# Single replacements in an antibody Fv modelled against a DUF3465 protein

The starting design is an antibody Fv placed against the strands and adjoining loops of its target, a DUF3465 domain-containing protein from Verrucomicrobiota. Every structure and binding effect described here is computed, not measured.

Target sequence: MIINIGEYVHIIHRQLFQSDAQRHFVGTVEGHEGNLIRVKGYLFAMDSSHSQFVRREQLRTRIVALSDAVIVNVLPSHVKIDHITYTHRPNGDIHITDGTDWRFDITHL

Starting design: VH: EVQLVQSGAEVKKPGSSVKVSCKASGYTFTIYSIHWVRQAPGQGLEWIGEIEPVYGTPKYNQKFKDRATLTVDKSTSTAYMELSSLRSEDTAVYYCAREDNDYFYDNLDVWGQGTLVTVSS VL: DIQMTQSPSSVSASVGDRVTITCKASQSIIDELAWYQQKPGKSPKLLIYKALGPQSGVPSRFSDSGSGTDFTLTISSLQPEDFATYFCQQVFSDHWTFGGGTKVEIK

This is the structural model for those sequences.
Amino acid sequence: MIINIGEYVHIIHRQLFQSDAQRHFVGTVEGHEGNLIRVKGYLFAMDSSHSQFVRREQLRTRIVALSDAVIVNVLPSHVKIDHITYTHRPNGDIHITDGTDWRFDITHL
Amino acid sequence: EVQLVQSGAEVKKPGSSVKVSCKASGYTFTIYSIHWVRQAPGQGLEWIGEIEPVYGTPKYNQKFKDRATLTVDKSTSTAYMELSSLRSEDTAVYYCAREDNDYFYDNLDVWGQGTLVTVSS
Amino acid sequence: DIQMTQSPSSVSASVGDRVTITCKASQSIIDELAWYQQKPGKSPKLLIYKALGPQSGVPSRFSDSGSGTDFTLTISSLQPEDFATYFCQQVFSDHWTFGGGTKVEIK
Repeated sequence: MIINIGEYVHIIHRQLFQSDAQRHFVGTVEGHEGNLIRVKGYLFAMDSSHSQFVRREQLRTRIVALSDAVIVNVLPSHVKIDHITYTHRPNGDIHITDGTDWRFDITHL
Repeated sequence: EVQLVQSGAEVKKPGSSVKVSCKASGYTFTIYSIHWVRQAPGQGLEWIGEIEPVYGTPKYNQKFKDRATLTVDKSTSTAYMELSSLRSEDTAVYYCAREDNDYFYDNLDVWGQGTLVTVSS
Repeated sequence: DIQMTQSPSSVSASVGDRVTITCKASQSIIDELAWYQQKPGKSPKLLIYKALGPQSGVPSRFSDSGSGTDFTLTISSLQPEDFATYFCQQVFSDHWTFGGGTKVEIK
């Protein structure tokens, strides 16, 4: 397993259709079994009324089956996972930040 | 076909315990959490708790925390709900249900057929 | 805990009638709401999960609306198979809660 316990991850399900819901998950890897990882963190769901990703407040545990339908990005260990926010720019760019000078461009994911 | 098949009806005396089983088939058991919900006669639905099947990690409604025990057996794809110190007001149909995990959705998309537990002296 | 208040508790209706069921959350749940249909002697069935919308294989006479705290399930032209009890459920918090249910009965 290339993804290790304790690492921070940003997870996207690939959209099969343009109308599919846009939901991302950001959290800490707590374990793995085969192609499954156990992740504890926060859901970010698109609020279509405002065209913004909104963090759901509840800390959640998810089992993610790793496949080519799922994009997993390992985040640096210095990232403040509880402070992740989405920045939507007028030109269509989307970044995630943690309130420091770190940012991660997810526009084309 | 995705199915949850529960154990049969039970009649119990006050003060005893009951253990209801829920066998899953037609999908990868470890991807989806199992929830337990009960319905007293003529009443609404009440959430008991959930269990994450990879490590068997439960989460309980505070009302049931001291009396309910949720477990899984991954080798048989079976979830269990045990309720102890039974009282007459625990008479209900007990359901298991699968939490959808596709696209990180949170809903109960497949339900077992229900298990009637009757508590009477 | 987030309380879900569902109304009415029952409604008597005829085939072809429009039926509206409301569900109110004690705090905003944004769109984290599900509707279930339960026929007598049967387990609940997922009818609508709001985040997916009305295209989840549910007959077109069923629709939902609302966001935040106030939600509505509408059956535009009641059919014989729609006489059942309907429940809403919030899935926003760690402690999932259901509305009290609405029984749709034959008039």

Numbering runs sequentially along each chain and follows no antibody convention. Antibody residues are labelled heavy-chain or light-chain.

CDR-H3 lies at the centre of the interface. Its heavy-chain F104 nestles among target I11, H13, R23, H24, F25, L43 and R62. Nearby, acidic side chains meet target arginines: heavy-chain E99 pairs with R62, heavy-chain D106 with R60 and R62, light-chain D31 with R56, and light-chain E32 with R23 and R56. To one side, CDR-H1 and CDR-H2 cover target L36, R38 and I63.

Each mutant is made from the current lead, the best design so far, and compared with it. The starting design is the first lead.

1. Light-chain Y49D ranks worse than the starting design. The framework tyrosine only grazes target R23, and an aspartate might seem a natural partner for that arginine. The mutant cannot be placed reliably on the target, however, and so slight an original contact does not explain the loss. Tyrosine stays.

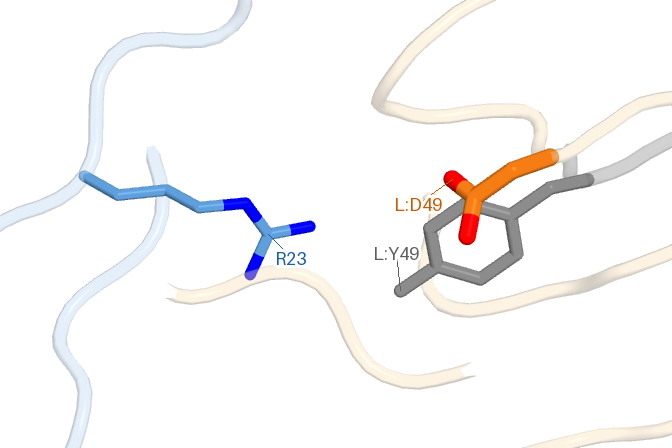
Light-chain Y49D is shown beside target R23, with the old side chain in gray, the new one in orange and the target residue in blue. Only one of the repeated predictions is pictured each time, with dashes for its possible hydrogen bonds; the discussion ignores those that don't recur across predictions.

2. Light-chain F92L, in CDR-L3, ranks about the same as the current lead. Leucine gives up the ring's contact with target R56 but keeps the backbone hydrogen bond to target R60. The aromatic contact therefore seems dispensable in this setting. A tie leaves the lead unchanged.

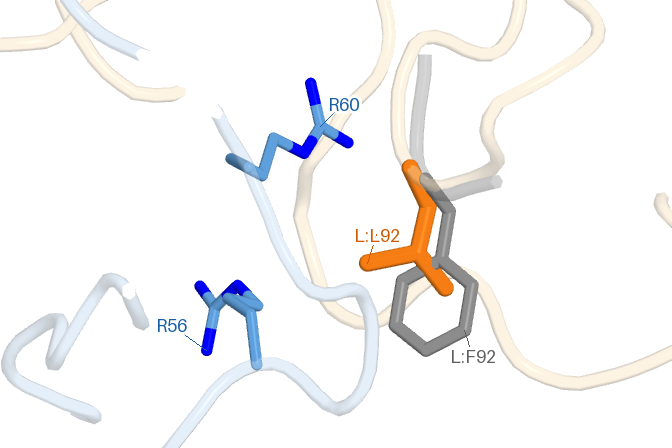
Light-chain F92L is shown with target R56 and R60.

3. Heavy-chain V54I makes no appreciable difference in silico. At this CDR-H2 position, valine and isoleucine both rest against target I63. The extra methyl group finds no new partner, and valine is retained.

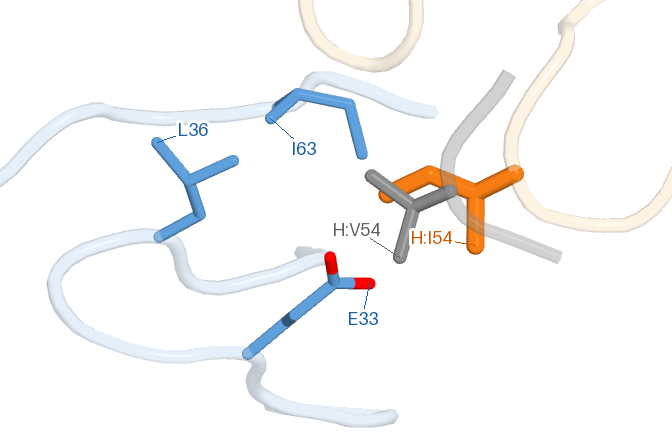
Heavy-chain V54I appears with target E33, L36 and I63.

4. Light-chain E32R is computed to be strongly unfavorable. The CDR-L1 glutamate forms salt bridges with target R23 and R56, whereas the mutant has no dependable modelled placement. The likely cause is charge reversal, which removes an attraction and brings a positive side chain toward an already positive patch. Glutamate stays.

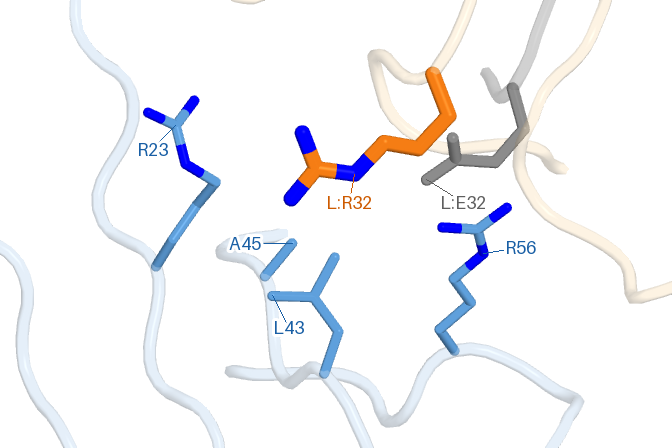
Light-chain E32R is drawn among target R23, L43, A45 and R56.

5. Light-chain S93D ranks level with the current lead and is not kept. The CDR-L3 serine brushes target Q58, and aspartate makes only glancing contact with target R56, Q58 and R60. Elsewhere, target R56 exchanges light-chain I30 and D31 for heavy-chain D106 and the backbone of light-chain V91. These gains and losses may roughly cancel.

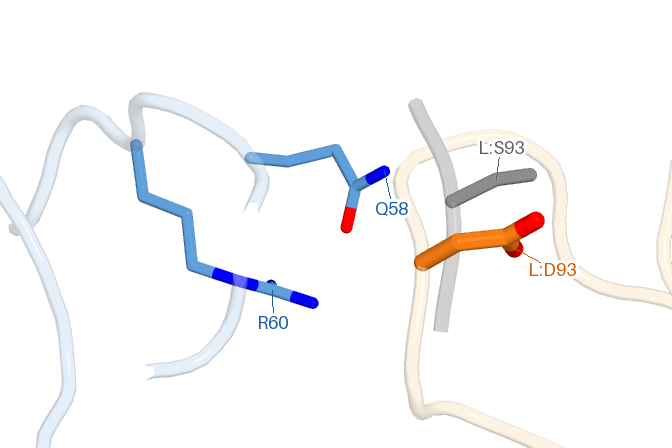
Light-chain S93D is shown near target Q58 and R60.

6. Heavy-chain F104N underperforms by a wide margin in silico and is dropped. Phenylalanine fills a pocket lined by target residues including I11, H13, F25 and L43. The mutant's position on the target is uncertain, but a small polar amide would plausibly leave much of that space empty and suit its nonpolar walls poorly.

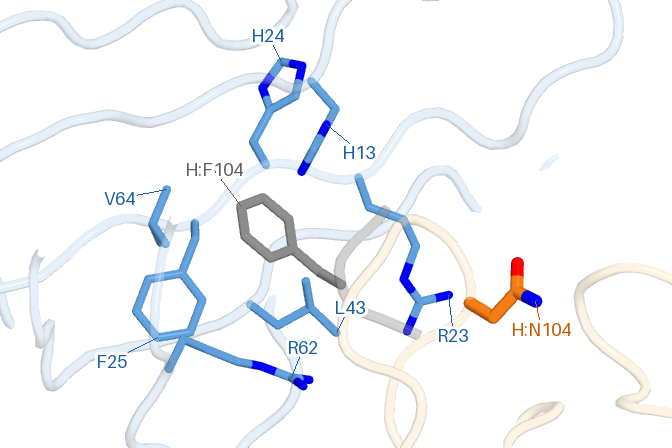
Heavy-chain F104N, with the mutant laid onto the earlier design's pose, is shown among target H13, R23, H24, F25, L43, R62 and V64.

7. Heavy-chain Y103P ranks worse, so the starting design remains the lead. This CDR-H3 tyrosine leans against target H13, and no trustworthy arrangement emerges for the mutant. Proline removes the aromatic ring and restricts the backbone, which may not suit the way the loop sits in this design.

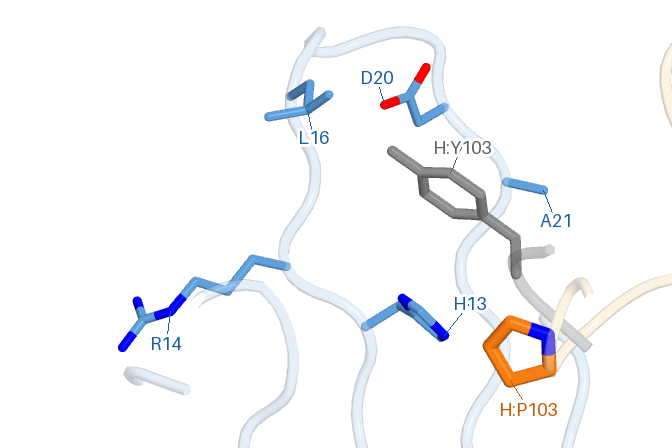
Heavy-chain Y103P, with the mutant laid onto the earlier design's pose, is shown with target H13, R14, L16, D20 and A21.

8. Heavy-chain S33Y outperforms the starting design in silico and becomes the current lead. The CDR-H1 serine has no consistent target contact, while tyrosine reaches far enough to lie against target R60 and hydrogen-bond to the backbone of target T61. The antibody also shifts. Heavy-chain E50 gains a salt bridge to target R60, although the positive heavy-chain K59 draws close to that arginine too. Target I63 now meets heavy-chain I31 in place of E52 and V54, and heavy-chain K74 loses its pairing with target E33. The benefit probably reflects both the tyrosine's own contacts and the new seating.

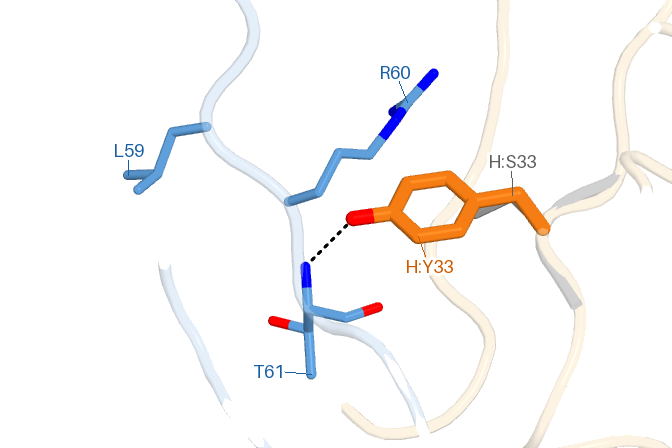
Heavy-chain S33Y, with the old binder laid onto the new pose, is shown beside target L59, R60 and T61.

9. Heavy-chain V54T is computed to be neutral and is set aside. In the shifted lead, valine lies against target R38, which threonine only skims. A hydrogen bond also appears between light-chain S67 and target S49. Taken with the earlier isoleucine, this suggests a position that tolerates modest changes in size and polarity.

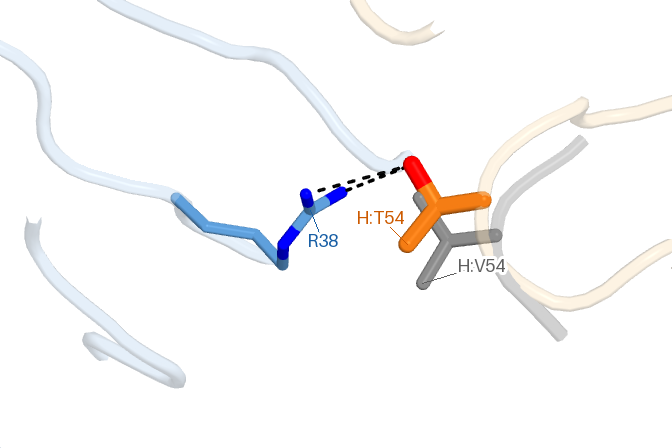
Heavy-chain V54T is shown next to target R38.

10. Heavy-chain Y105W leaves the ranking essentially unchanged. At this CDR-H3 position, tryptophan rests against target R23 just as tyrosine does. The larger ring picks up no further partner, and the lead keeps tyrosine.

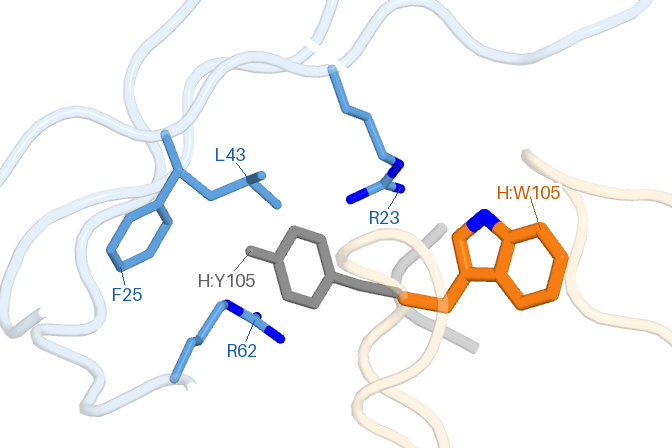
Heavy-chain Y105W appears with target R23, F25, L43 and R62.

11. Heavy-chain E50W ranks about even with the current lead and is not adopted. The CDR-H2 glutamate's salt bridge to target R60 disappears, and tryptophan finds no lasting contact. Heavy-chain E99 also loses its pairing with target R62. In return, heavy-chain D106 pairs with target R60, and heavy-chain K59 no longer crowds that arginine with like charge. The surrounding charged residues appear able to absorb the loss.

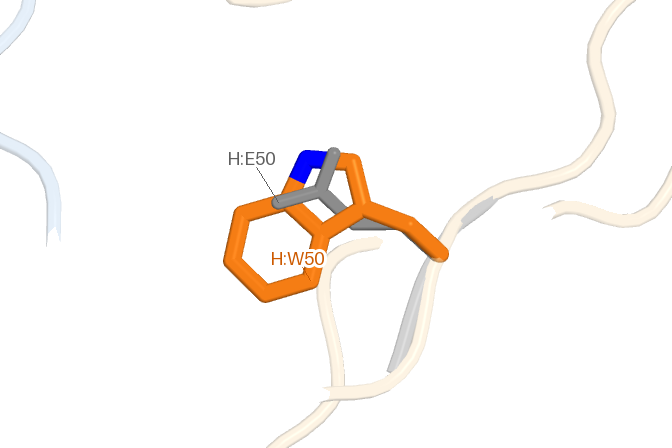
Heavy-chain E50W is shown with the old binder laid onto the new pose and no target residue near enough to draw.

12. With heavy-chain Y105E, the design ranks neither better nor worse, and the lead stands. Glutamate trades the ring's contact with target R23 for marginal contact with target R23 and R62, without forming a salt bridge. Elsewhere, heavy-chain F104 gains contact with target R62, while light-chain D31 approaches the similarly charged target D47. Simply placing an acid near arginines seems insufficient.

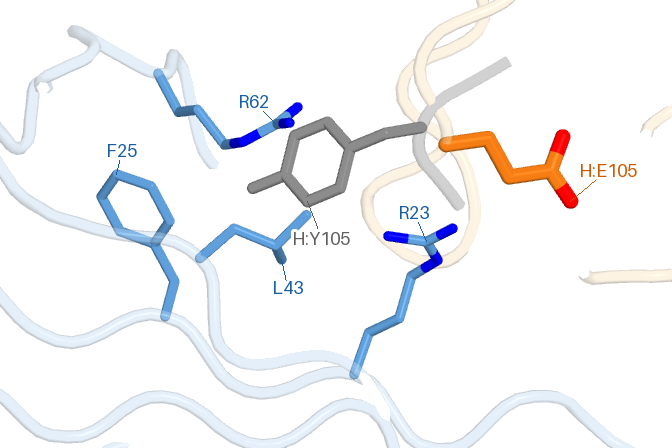
Heavy-chain Y105E is drawn with target R23, F25, L43 and R62.

13. Heavy-chain Y105D ties with the current lead in silico. Aspartate does form a salt bridge with target R23, but this may only repay the lost ring contact and the cost of stripping water from the charges. Aromatic and acidic side chains fare alike here, and tyrosine remains.

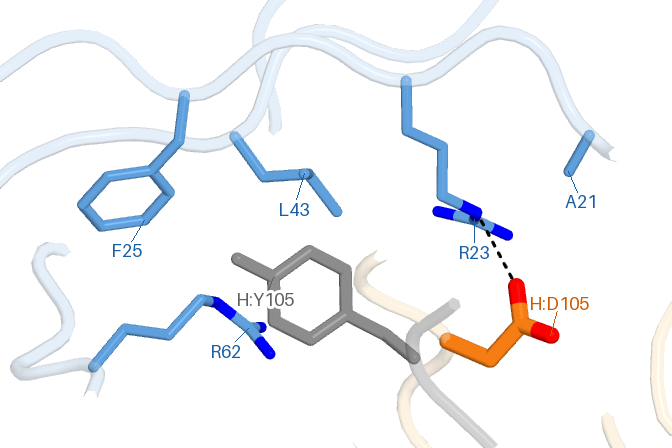
Heavy-chain Y105D is shown with target A21, R23, F25, L43 and R62.

14. Heavy-chain Y103P, now made in the lead carrying heavy-chain S33Y, ranks better and is carried forward. Where tyrosine touches target H13, proline settles against target F25, R62 and V64, a largely nonpolar surface suited to its compact ring. Its neighbours gain contacts as well: heavy-chain E99 with target R60, heavy-chain N101 with target I63, and heavy-chain F104 with target I12. The same replacement is unfavorable in mutant 7, and the backgrounds differ only at heavy-chain position 33. The shift that accompanies that tyrosine probably lets the stiffer loop fit.

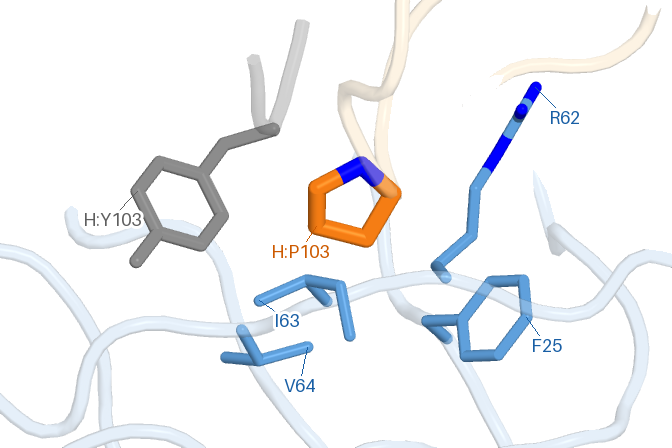
Heavy-chain Y103P, with the old binder laid onto the new pose, is shown against target F25, R62, I63 and V64.

15. Heavy-chain Y33H ranks far worse than the current lead. Histidine only brushes target R60 and T61, losing the tyrosine's close fit and its hydrogen bond. In CDR-H3, heavy-chain D100 and N101 also lose their hydrogen bonds to target R62 and I63, respectively, and new salt bridges elsewhere do not compensate. Like serine, histidine seems too short for this role, so tyrosine stays.

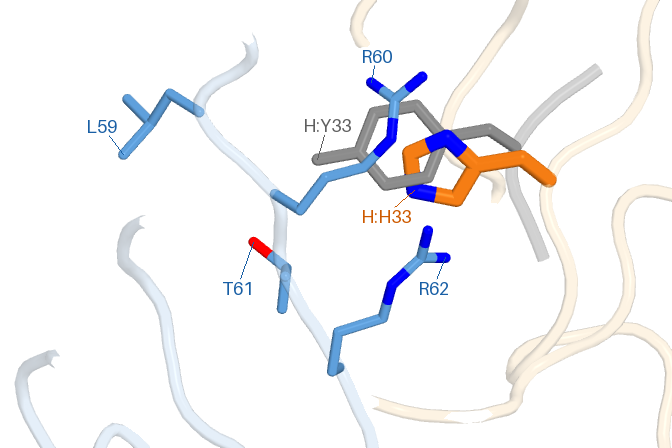
Heavy-chain Y33H appears beside target L59, R60, T61 and R62.

16. Heavy-chain F104I is computed to be unfavorable and is discarded. Isoleucine preserves the backbone hydrogen bond to target R23 but loses the ring's close contacts with target I11, I12, H13, R23, H24 and V70. Together with the asparagine result, this suggests that the pocket needs the size and flat shape of phenylalanine as well as its nonpolar character.

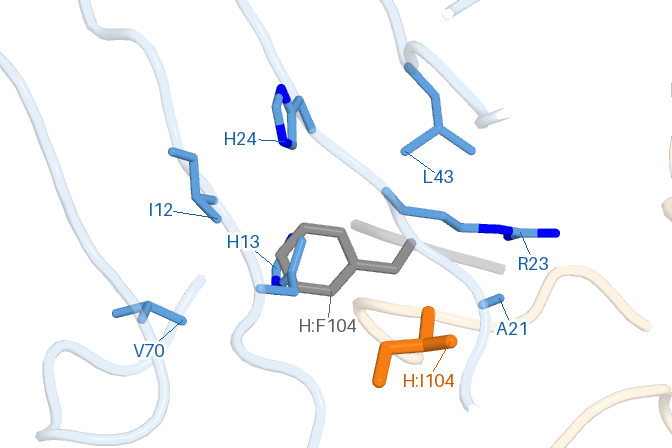
Heavy-chain F104I is drawn among target I12, H13, A21, R23, H24, L43 and V70.

17. Heavy-chain D106Y outperforms the current lead by a large margin in silico and takes its place. The CDR-H3 aspartate's salt bridges to target R56 and R62 give way to a tyrosine fitted against target L43, R56 and Q58. Light-chain D31 gains a salt bridge to target R23, while some contacts elsewhere lapse, including the hydrogen bond from heavy-chain Y105 to target H13. Covering the leucine and the long side chains beside it with a broad ring appears to be worth more here than pairing charges.

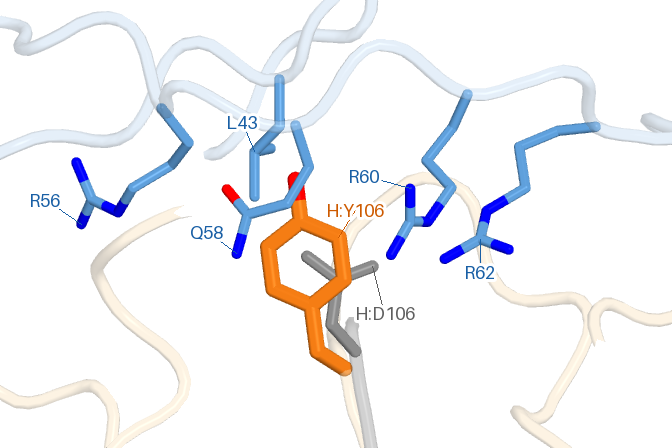
Heavy-chain D106Y is shown with target L43, R56, Q58, R60 and R62.

The best design of the series carries heavy-chain S33Y/Y103P/D106Y with an unchanged light chain. It ranks far better than the starting design, and its interface is predicted with confidence.

Final design: VH: EVQLVQSGAEVKKPGSSVKVSCKASGYTFTIYYIHWVRQAPGQGLEWIGEIEPVYGTPKYNQKFKDRATLTVDKSTSTAYMELSSLRSEDTAVYYCAREDNDPFYYNLDVWGQGTLVTVSS VL: DIQMTQSPSSVSASVGDRVTITCKASQSIIDELAWYQQKPGKSPKLLIYKALGPQSGVPSRFSDSGSGTDFTLTISSLQPEDFATYFCQQVFSDHWTFGGGTKVEIK

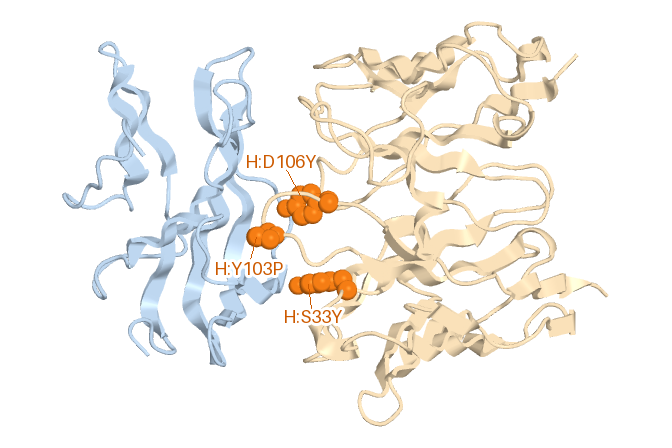
The whole final complex is shown with the target in pale blue, the binder in pale orange and the side chains that differ from the start as orange spheres.

Against this target, the predictions favor a closely fitting CDR-H3 built around rings. Heavy-chain F104 fills the pocket around target I11, H13 and V70, and heavy-chain Y106 covers target L43, R56 and Q58. From CDR-H1, heavy-chain Y33 supplies both a ring for target R60 and a hydroxyl that can reach the backbone of target T61. Proline at heavy-chain 103 suits the surface at target F25 and V64, but it is favored only in the design that already has heavy-chain Y33.

Around this core, the predictions favor acids facing the target's arginines, most clearly light-chain E32 opposite target R23 and R56. Heavy-chain E99 pairs with target R60 and R62, though no mutant tests it directly. A salt bridge alone does not guarantee a computed gain: adding one at heavy-chain 105 or removing one at heavy-chain 50 changes little, and tyrosine outranks aspartate at heavy-chain 106. Heavy-chain 54 and light-chain 92 and 93 tolerate the replacements tried, without benefit. The predictions argue against a positive charge at light-chain 32, aspartate in place of light-chain Y49, a shorter side chain at heavy-chain 33, and a smaller, nonaromatic one at heavy-chain 104.